Nanobody substitutions against a beta-ketoacyl synthase-like protein

The target is a beta-ketoacyl synthase-like N-terminal domain-containing protein from Burkholderiaceae.

Target sequence: MTPLFVDAVEMLGPGVRDWAQGAALLREPCDGALGDLPSGEPSMLAPNERRRTTTAIRLALRVTEQLAARAPLDVSLIASVFTSSAGDLHVTDRVCMALGQPGAPVSPIHFHNIVHNATAGYWSIGAHAQAGSVSLSAGEASFAAGLLEALSIVVSEQAPVLLVSYEQPAPAIIDRHLPICAPFATAMLVSGRALGARGWALNVERIPGCPASRMTHPAWEDLRAGNAAARALPLLECMATDRRERIFLDAGGAASVAVDIAPIGRA

Starting nanobody, numbered sequentially along the chain: QVQLVESGGGLVQPGGSLRLSCAASRSLSDFVEMGWYRQAPGKERESVASHGRGGVTNYADSVKGRFTISRDNAKNTVYLQMNSLKPEDTAVYYCTTLTIRPLRESWGQGTQVTVSS

The two are predicted to dock like this:
């Protein structure tokens, strides 16, 4: 049985520009509403490539670029898992609006992005990444599914994995049916043996369904409940506070994912 | 359950050396981390050194360069080599282990180290 390790973590979200800020807010939450997503763009893409991306793709690449800067290895050389509940909803909205008008043309660029999971492709282009990538969606269980996929790859390839979970609010017409309350993304370097001086040990297992772990602060809980990538927040809180804890993530159907977590390297 | 047996403590003069041993009742590969804590009279326990499963070691600032944590997988034993000992190192030293399946921290009974003229 091989435990997992998280060797680096990053996050972007409402009022959170990076892991350092996010961890501080998780340790000592402020009263009131969370702020807005800080502005920024991924620097790994050339301008013409960037113009072809969507906000969701750029959110995923931003958090990945920030993780890459802090990771103890070159993340462009390792396998990656990208997970999001609905893919790129902005492109879907533009196609739906165009189809609602007789004779209106559908942009080939927008249709191409719907048919292909573009995020992994732009990661490969921007970082010159040649290692394999997995793209998956599992609705509200997308983070848990991504974590299980990362476990499977670490075990089968005996190599570290980049895990990226991201979620961008849908355009207005789609948002009525698939509400996402605010943007959120997290990235993790996952390994089968600790690679850095400080990190976290994890035991990840699929179990019969039980209630998912919640945040105690109402604004964080609203984010967790309203964003599939933010379902990682109970785990991120354990990391921010260095707690030894067992948490539960929804895994779809009548199943859950249990995560035991403990900090390591804390001399 | 994990049993931990410390040995190697004792009385030593300043500048001397000791090697603490911690024999575990299970394979060291079962632990995600092993470490040493100490508690001086009238003070709280503090972490001294840790050894992670990946081979990463960490040390408290007060012992860096003087103490070395190591392990012998064949003997299921973790060591703390303590060199250049100071009176401030006088404490009870505890071996600790961490498993993640199940999530559990285990402690030994402790071994006294006394640094005195």
């Amino acid at each position: 049985m091989t435990p997992l390790f998280v060797d680096a973590v990053e996050m972007l979200g409402p009022g959170v520009r990076d892991w350092a800020q996010g961890a501080a807010l998780l340790r000592e939450p402020c009263d009131g509403a969370l702020g807005d997503l800080p502005s920024g763009e991924p620097s790994m893409l050339a301008p013409n490539e960037r113009r072809r991306t969507t906000t969701a793709i750029r959110l995923a690449l931003r958090v990945t670029e920030q993780l890459a800067a802090r990771a103890p290895l070159d993340v462009s050389l390792i396998a990656s898992v990208f997970t999001s509940s609905a893919g790129d909803l902005h492109v879907t909205d533009r196609v739906c609006m165009a189809l609602g008008q007789p004779g209106a043309p559908v942009s080939p660029i927008h249709f191409h992005n719907i048919v292909h999971n573009a995020t992994a492709g732009y990661w490969s282009i921007g970082a010159h990444a040649q290692a394999g990538s997995v793209s998956l969606s599992a609705g509200e269980a997308s983070f848990a599914a991504g974590l299980l996929e990362a476990l499977s790859i670490v075990v089968s390839e005996q190599a570290p994995v980049l895990l990226v979970s991201y979620e961008q609010p849908a355009p207005a017409i789609i948002d009525r049916h698939l509400p996402i309350c605010a943007p959120f993304a997290t990235a993790m370097l996952v390994s089968g043996r600790a690679l850095g001086a400080r990190g976290w040990a994890l035991n990840v297992e699929r179990i019969p369904g039980c209630p998912a772990s919640r945040m105690t602060h109402p604004a964080w809980e609203d984010l967790r409940a309203g964003n599939a990538a933010a379902r990682a927040l109970p785990l991120l809180e354990c990391m921010a506070t260095d707690r030894r804890e067992r948490i539960f993530l929804d895994a779809g159907g009548a199943a859950s994912v249990a995560v035991d977590i403990a900090p390591i390297g804390r001399a | 359950q994990v049993q931990l047996v410390e040995s190697g403590g004792g009385l030593v003069q300043p500048g001397g050396s000791l090697r603490l041993s911690c024999a575990a009742s299970r394979s060291l590969s079962d632990f995600v981390e092993m470490g040493w804590y100490r508690q001086a009279p009238g003070k709280e326990r503090e972490s001294v050194a840790s050894h992670g499963r990946g081979g990463v070691t960490n040390y408290a600032d007060s012992v860096k360069g003087r103490f070395t944590i190591s392990r012998d997988n064949a003997k299921n034993t973790v060591y703390l080599q303590m060199n250049s000992l100071k009176p401030e190192d006088t404490a009870v030293y505890y071996c600790t282990t961490l498993t993640i399946r199940p999530l559990r921290e285990s402690w030994g009974q402790g071994t006294q180290v006394t640094v005195s003229s």

All structures and changes in binding here are computed, not measured.

If we introduce R53Y in CDR2 and E105D in CDR3, should we expect the binder to improve? Yes, an improvement is predicted. Y53 keeps the arginine's packing on target P3 and F5, adds packing on R193, and forms a backbone-to-backbone hydrogen bond with A194. The shorter D105 retains the salt bridge to target R244. The new contacts arise at 53, but neither substitution is tested alone. This mutant becomes the working design.

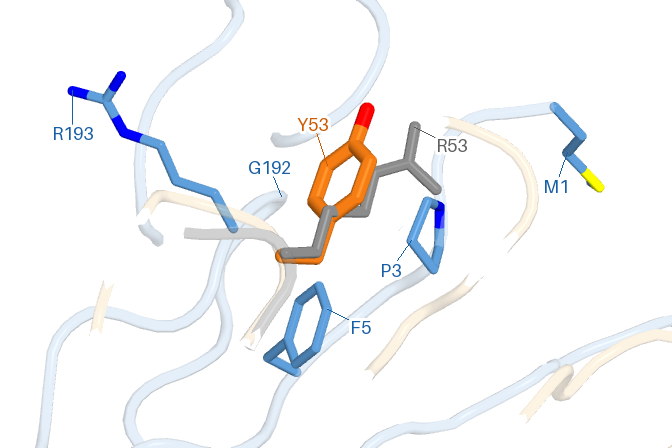
R53Y beside target P3, F5 and R193, with the old side chain gray, the new one orange and target residues blue. These views use one predicted model apiece and draw its polar contacts as dashes; the text follows the consensus of the predictions, so the two can differ.

How does N58Y in CDR2 affect recognition of the target? Predicted recognition suffers. N58 hydrogen-bonds to the backbone of target A197 and rests against G265. Tyrosine touches both but loses the hydrogen bond, which probably matters more than the new contact between binder V56 and target A194. We keep N58.

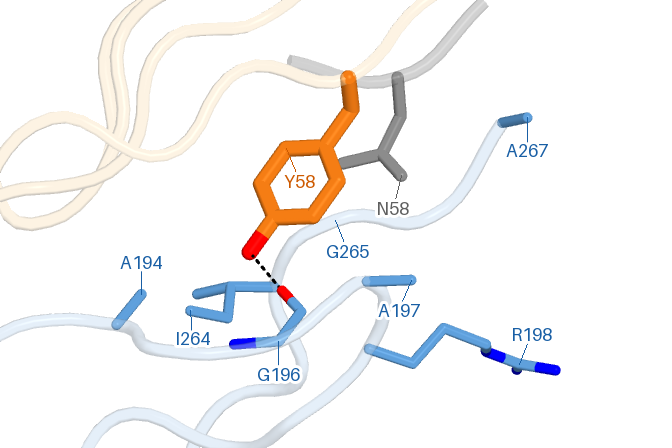
N58Y with target G196, A197 and G265.

Would skipping Y53S mean missing a better binder? Yes, it is predicted to bind better. Serine gives up the ring's packing and the backbone hydrogen bond, only grazing target F5, R193 and A194. Elsewhere, binder V56 gains target L195 and binder I100 gains target P3, while binder L98 loses its packing on target A262. A small residue may let the surrounding loops settle more favorably. S53 enters the working design.

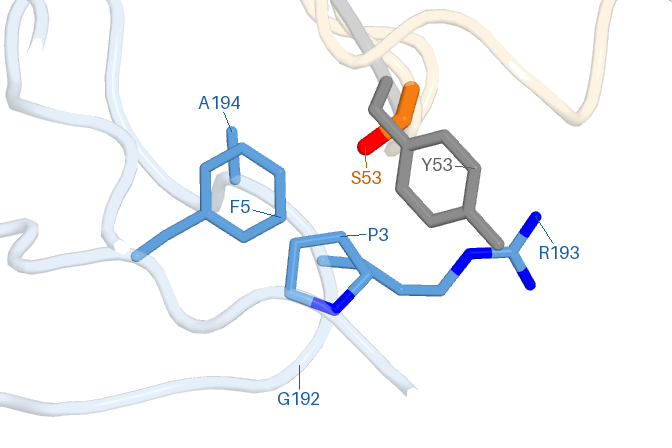
Y53S with target F5, R193 and A194.

Does S53F make the binder stick better? No, modelled binding gets worse. Phenylalanine restores the contacts tyrosine made, and binder L98 regains target A262. However, binder I100 loses target P3 and binder R101 loses target M1. Both rings thus fare worse than serine, suggesting that bulk here costs something elsewhere. We keep S53.

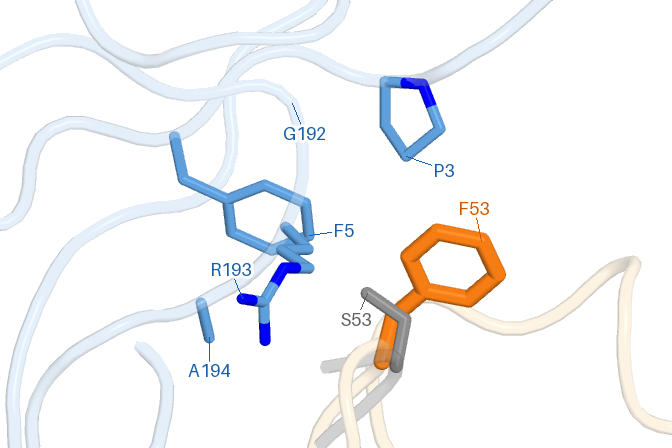
S53F with target P3, F5, R193 and A194.

After S50Q, S53E and G54M, all in CDR2, does binding go down? Yes, it is expected to fall. Position 50 swaps faint contact with target G265 and A267 for faint contact with R266. E53 remains peripheral, forming no salt bridge with nearby target R193, although M54 packs against that arginine. Binder L98 and L103 gain target A262 and D260 respectively, but binder V56 loses target L195 and G196. The larger side chains may collectively displace CDR2. None is kept.

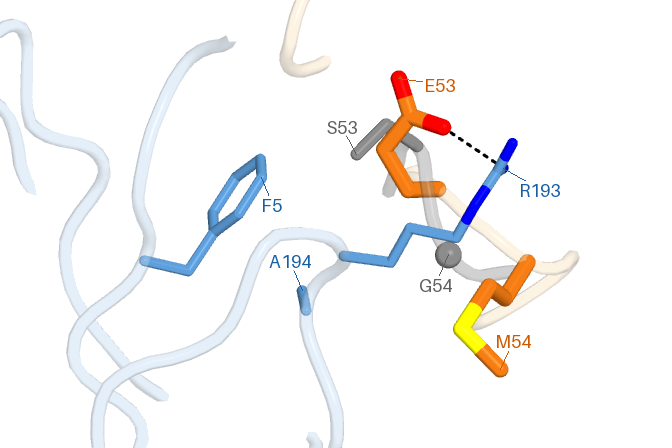
S53E and G54M with target F5, R193 and A194.

Does the mutant with E33D in CDR1 and I100S in CDR3 bind more tightly than the working design? No, it is predicted to be far worse, with no reliable placement on the target. E33 lies against target I264 and hydrogen-bonds to the G265 backbone, which aspartate may be too short to reach. I100 nestles among target P3, A201, L202, N203, D260 and I261, a surface that small, polar serine would cover poorly. Either change could be responsible, and both are discarded.

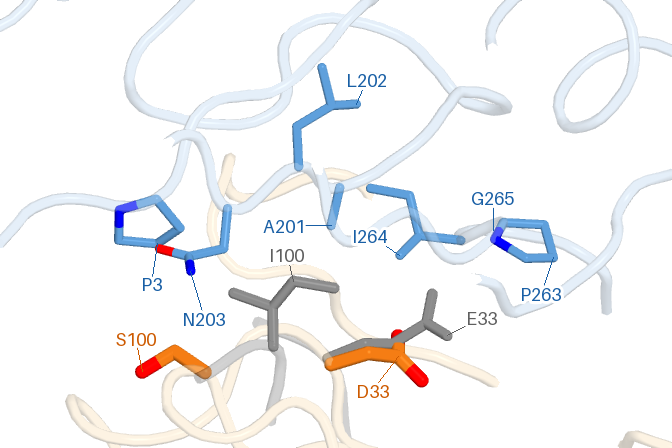
I100S and E33D laid onto the earlier pose, with target A201, L202, N203, I264 and G265.

Should we expect L98Q in CDR3 to improve the binder? No, expect a steep decline, with no trustworthy model of the complex. L98 only brushes target R244, A262, P263 and I264, so its contacts do not explain the size of the effect. Perhaps the hydrophobic leucine supports the shape of CDR3. It stays.

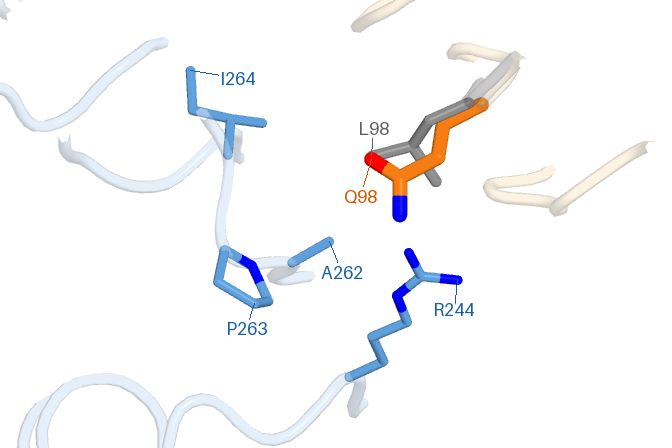
L98Q laid onto the earlier pose, with target R244, A262, P263 and I264.

What does R101H in CDR3 do to recognition? Predicted recognition suffers badly, and the binder's position becomes uncertain. R101 packs against target M1 and N203. Histidine is shorter and mostly uncharged, so lost reach or lost charge could be the cause. We keep the arginine.

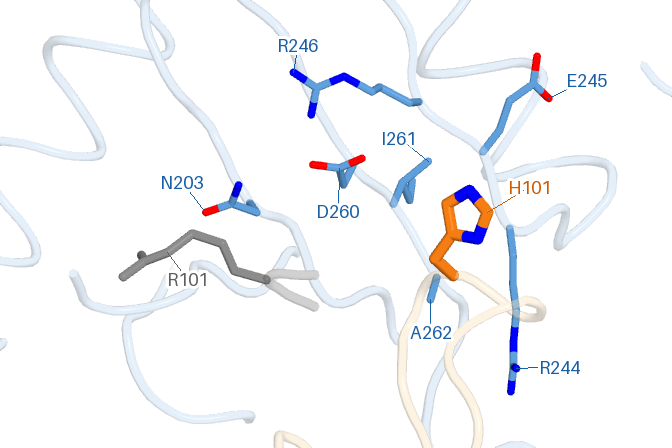
R101H laid onto the earlier pose, with target N203, E245 and D260.

Would leaving out the combination of V32E in CDR1 with R101K and D105N cost us a better binder? No, it is predicted to bind far worse, and no convincing pose emerges. V32 sits on target P3, F5 and A201, a nonpolar patch ill suited to glutamate. Lysine keeps the charge at 101 but changes the shape, while neutral N105 cannot form the salt bridge to target R244. Their effects cannot be separated, and we drop all three.

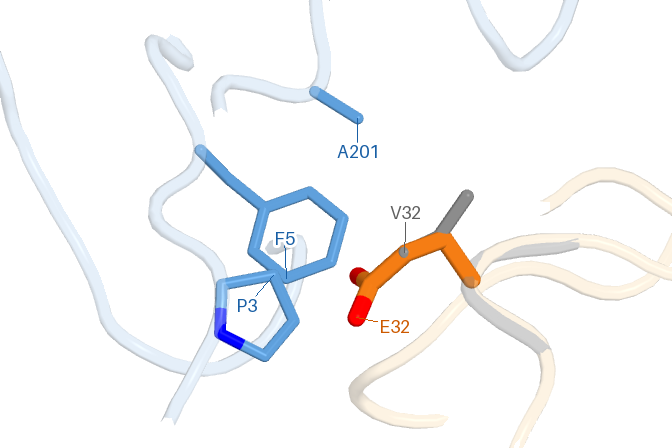
V32E laid onto the earlier pose, with target P3, F5 and A201.

Does V56K in CDR2 help the binder hold on? No, computed binding is much worse, without a dependable pose. V56 packs against L195 and G196 in a target loop. A long, charged lysine is probably hard to accommodate where compact valine lies against the chain. V56 stays.

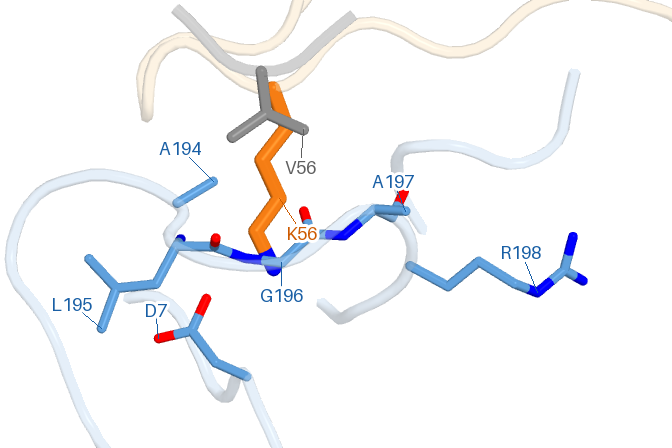
V56K laid onto the earlier pose, with target L195, G196 and A197.

With E33L and, in CDR3, L103E, does binding fall? Yes, it is predicted to fall sharply, and the model cannot place the binder with confidence. Leucine at 33 has no side-chain group to hydrogen-bond with the target G265 backbone. L103 packs on target R244 and E245, and a glutamate there might be repelled by E245. Both explanations are plausible, but neither is isolated. The working design is unchanged.

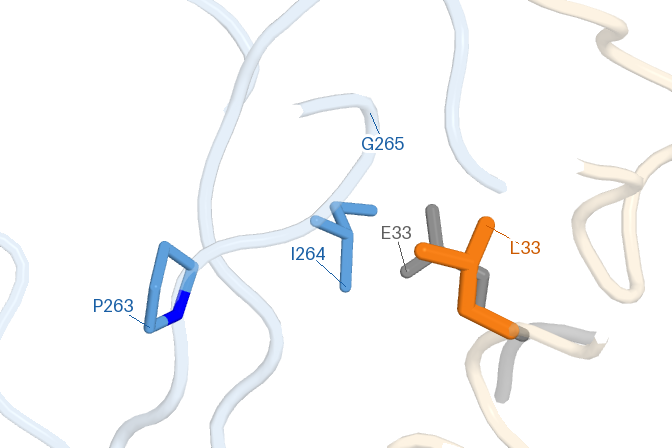
E33L laid onto the earlier pose, with target P263, I264 and G265.

Does the S53Q, I100F mutant bind more tightly than the working design? No, far less tightly in the prediction. Q53 merely skims target F5, G192 and R193. F100 keeps target P3 and makes a backbone hydrogen bond to N203, but loses isoleucine's packing across A201 to N203, D260 and I261. Binder L98 and L103 gain contacts, while binder V32, V56 and R101 lose target P3, L195 and N203 respectively. The ring may fit poorly, though Q53 could contribute. Neither is kept.

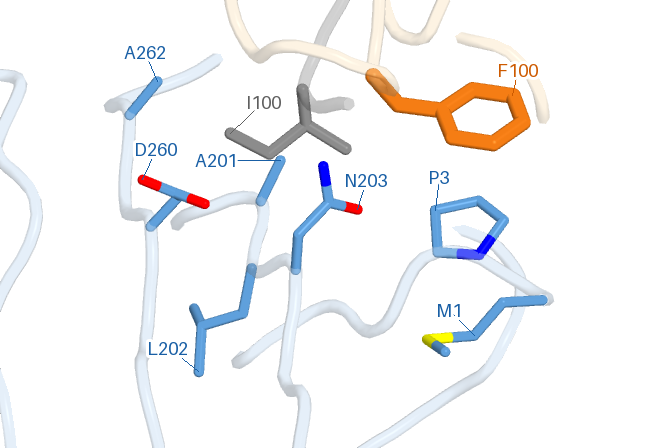
I100F with target P3, A201, L202, N203 and D260.

If we introduce I100V, R101D and D105S, should the binder improve? No, a large decline is expected, with no credible pose. Valine shortens the side chain that packs against the target strands around L202 and I261. Aspartate reverses the charge at 101, near target N203, and serine removes the charge that pairs with target R244. Any of these could hurt, and we retain none.

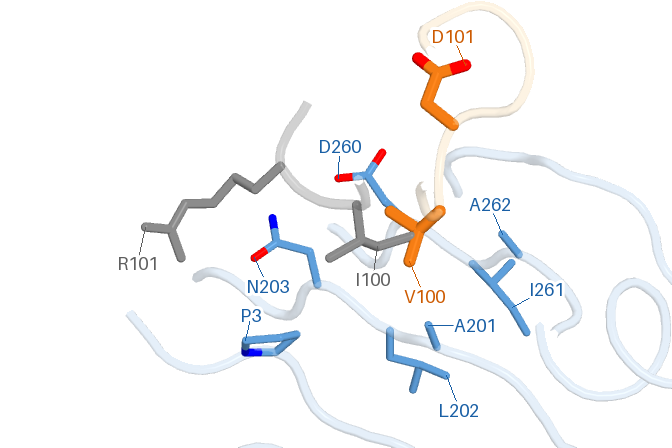
I100V and R101D laid onto the earlier pose, with target L202, N203, D260 and I261.

How do G52L in CDR2, L103I and D105E affect recognition? Predicted recognition improves. G52 has no stable contact, whereas leucine reaches target A194, I264 and G265, plausibly filling unused space. I103 keeps target R244 and E245 and adds D260. E105, the starting residue, maintains the R244 salt bridge. Binder I100 gains target A262, while binder V56 and N58 lose target L195 and G265 respectively. The credit belongs to the combination, which is carried forward.

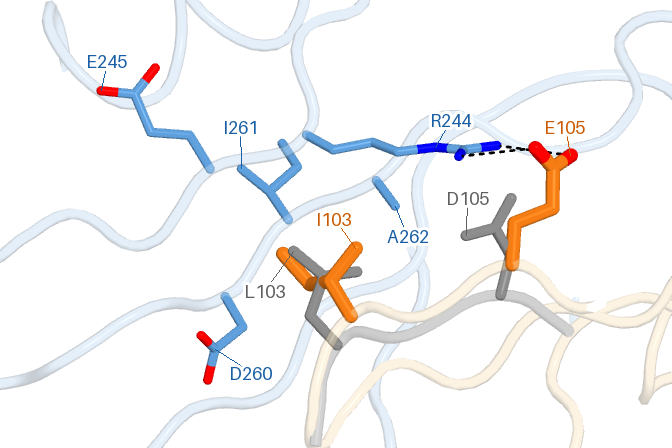
L103I and D105E with target R244, E245 and D260.

This mutant is the best design overall, with a confidently modelled interface and predicted binding far better than the start. Its net substitutions are G52L, R53S and L103I.

Final sequence: QVQLVESGGGLVQPGGSLRLSCAASRSLSDFVEMGWYRQAPGKERESVASHLSGGVTNYADSVKGRFTISRDNAKNTVYLQMNSLKPEDTAVYYCTTLTIRPIRESWGQGTQVTVSS

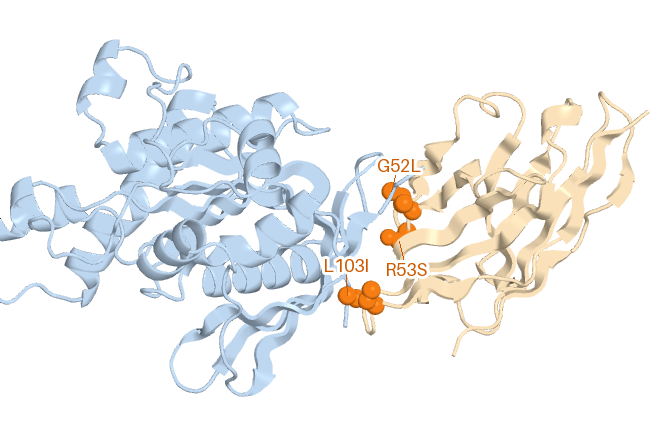
The whole final complex, with the target pale blue, the binder pale orange and side chains that differ from the start as orange spheres.

The predictions favor compact hydrophobic side chains against this target: binder V32 on target P3, F5 and A201, binder V56 on target G196, and binder I100 across the target strands at 201 to 203 and 260 to 262. Binder L52 and I103 extend that packing, and L98 seems to matter despite little direct contact.

They also favor specific polar partners. Binder E33 and N58 hydrogen-bond to the target backbone at G265 and A197. An acid at binder 105, aspartate or glutamate, pairs with target R244, and binder R101 forms a salt bridge with target E205 in the final model.

At binder 53, the predictions prefer small serine to an aromatic ring, even though the ring touches more of the target. They argue most directly against tyrosine at 58, lysine at 56, glutamine at 98 and histidine at 101. Changes at 32, 33 and 100, and loss of the acid at 105, also look risky, although that evidence comes only from combined substitutions.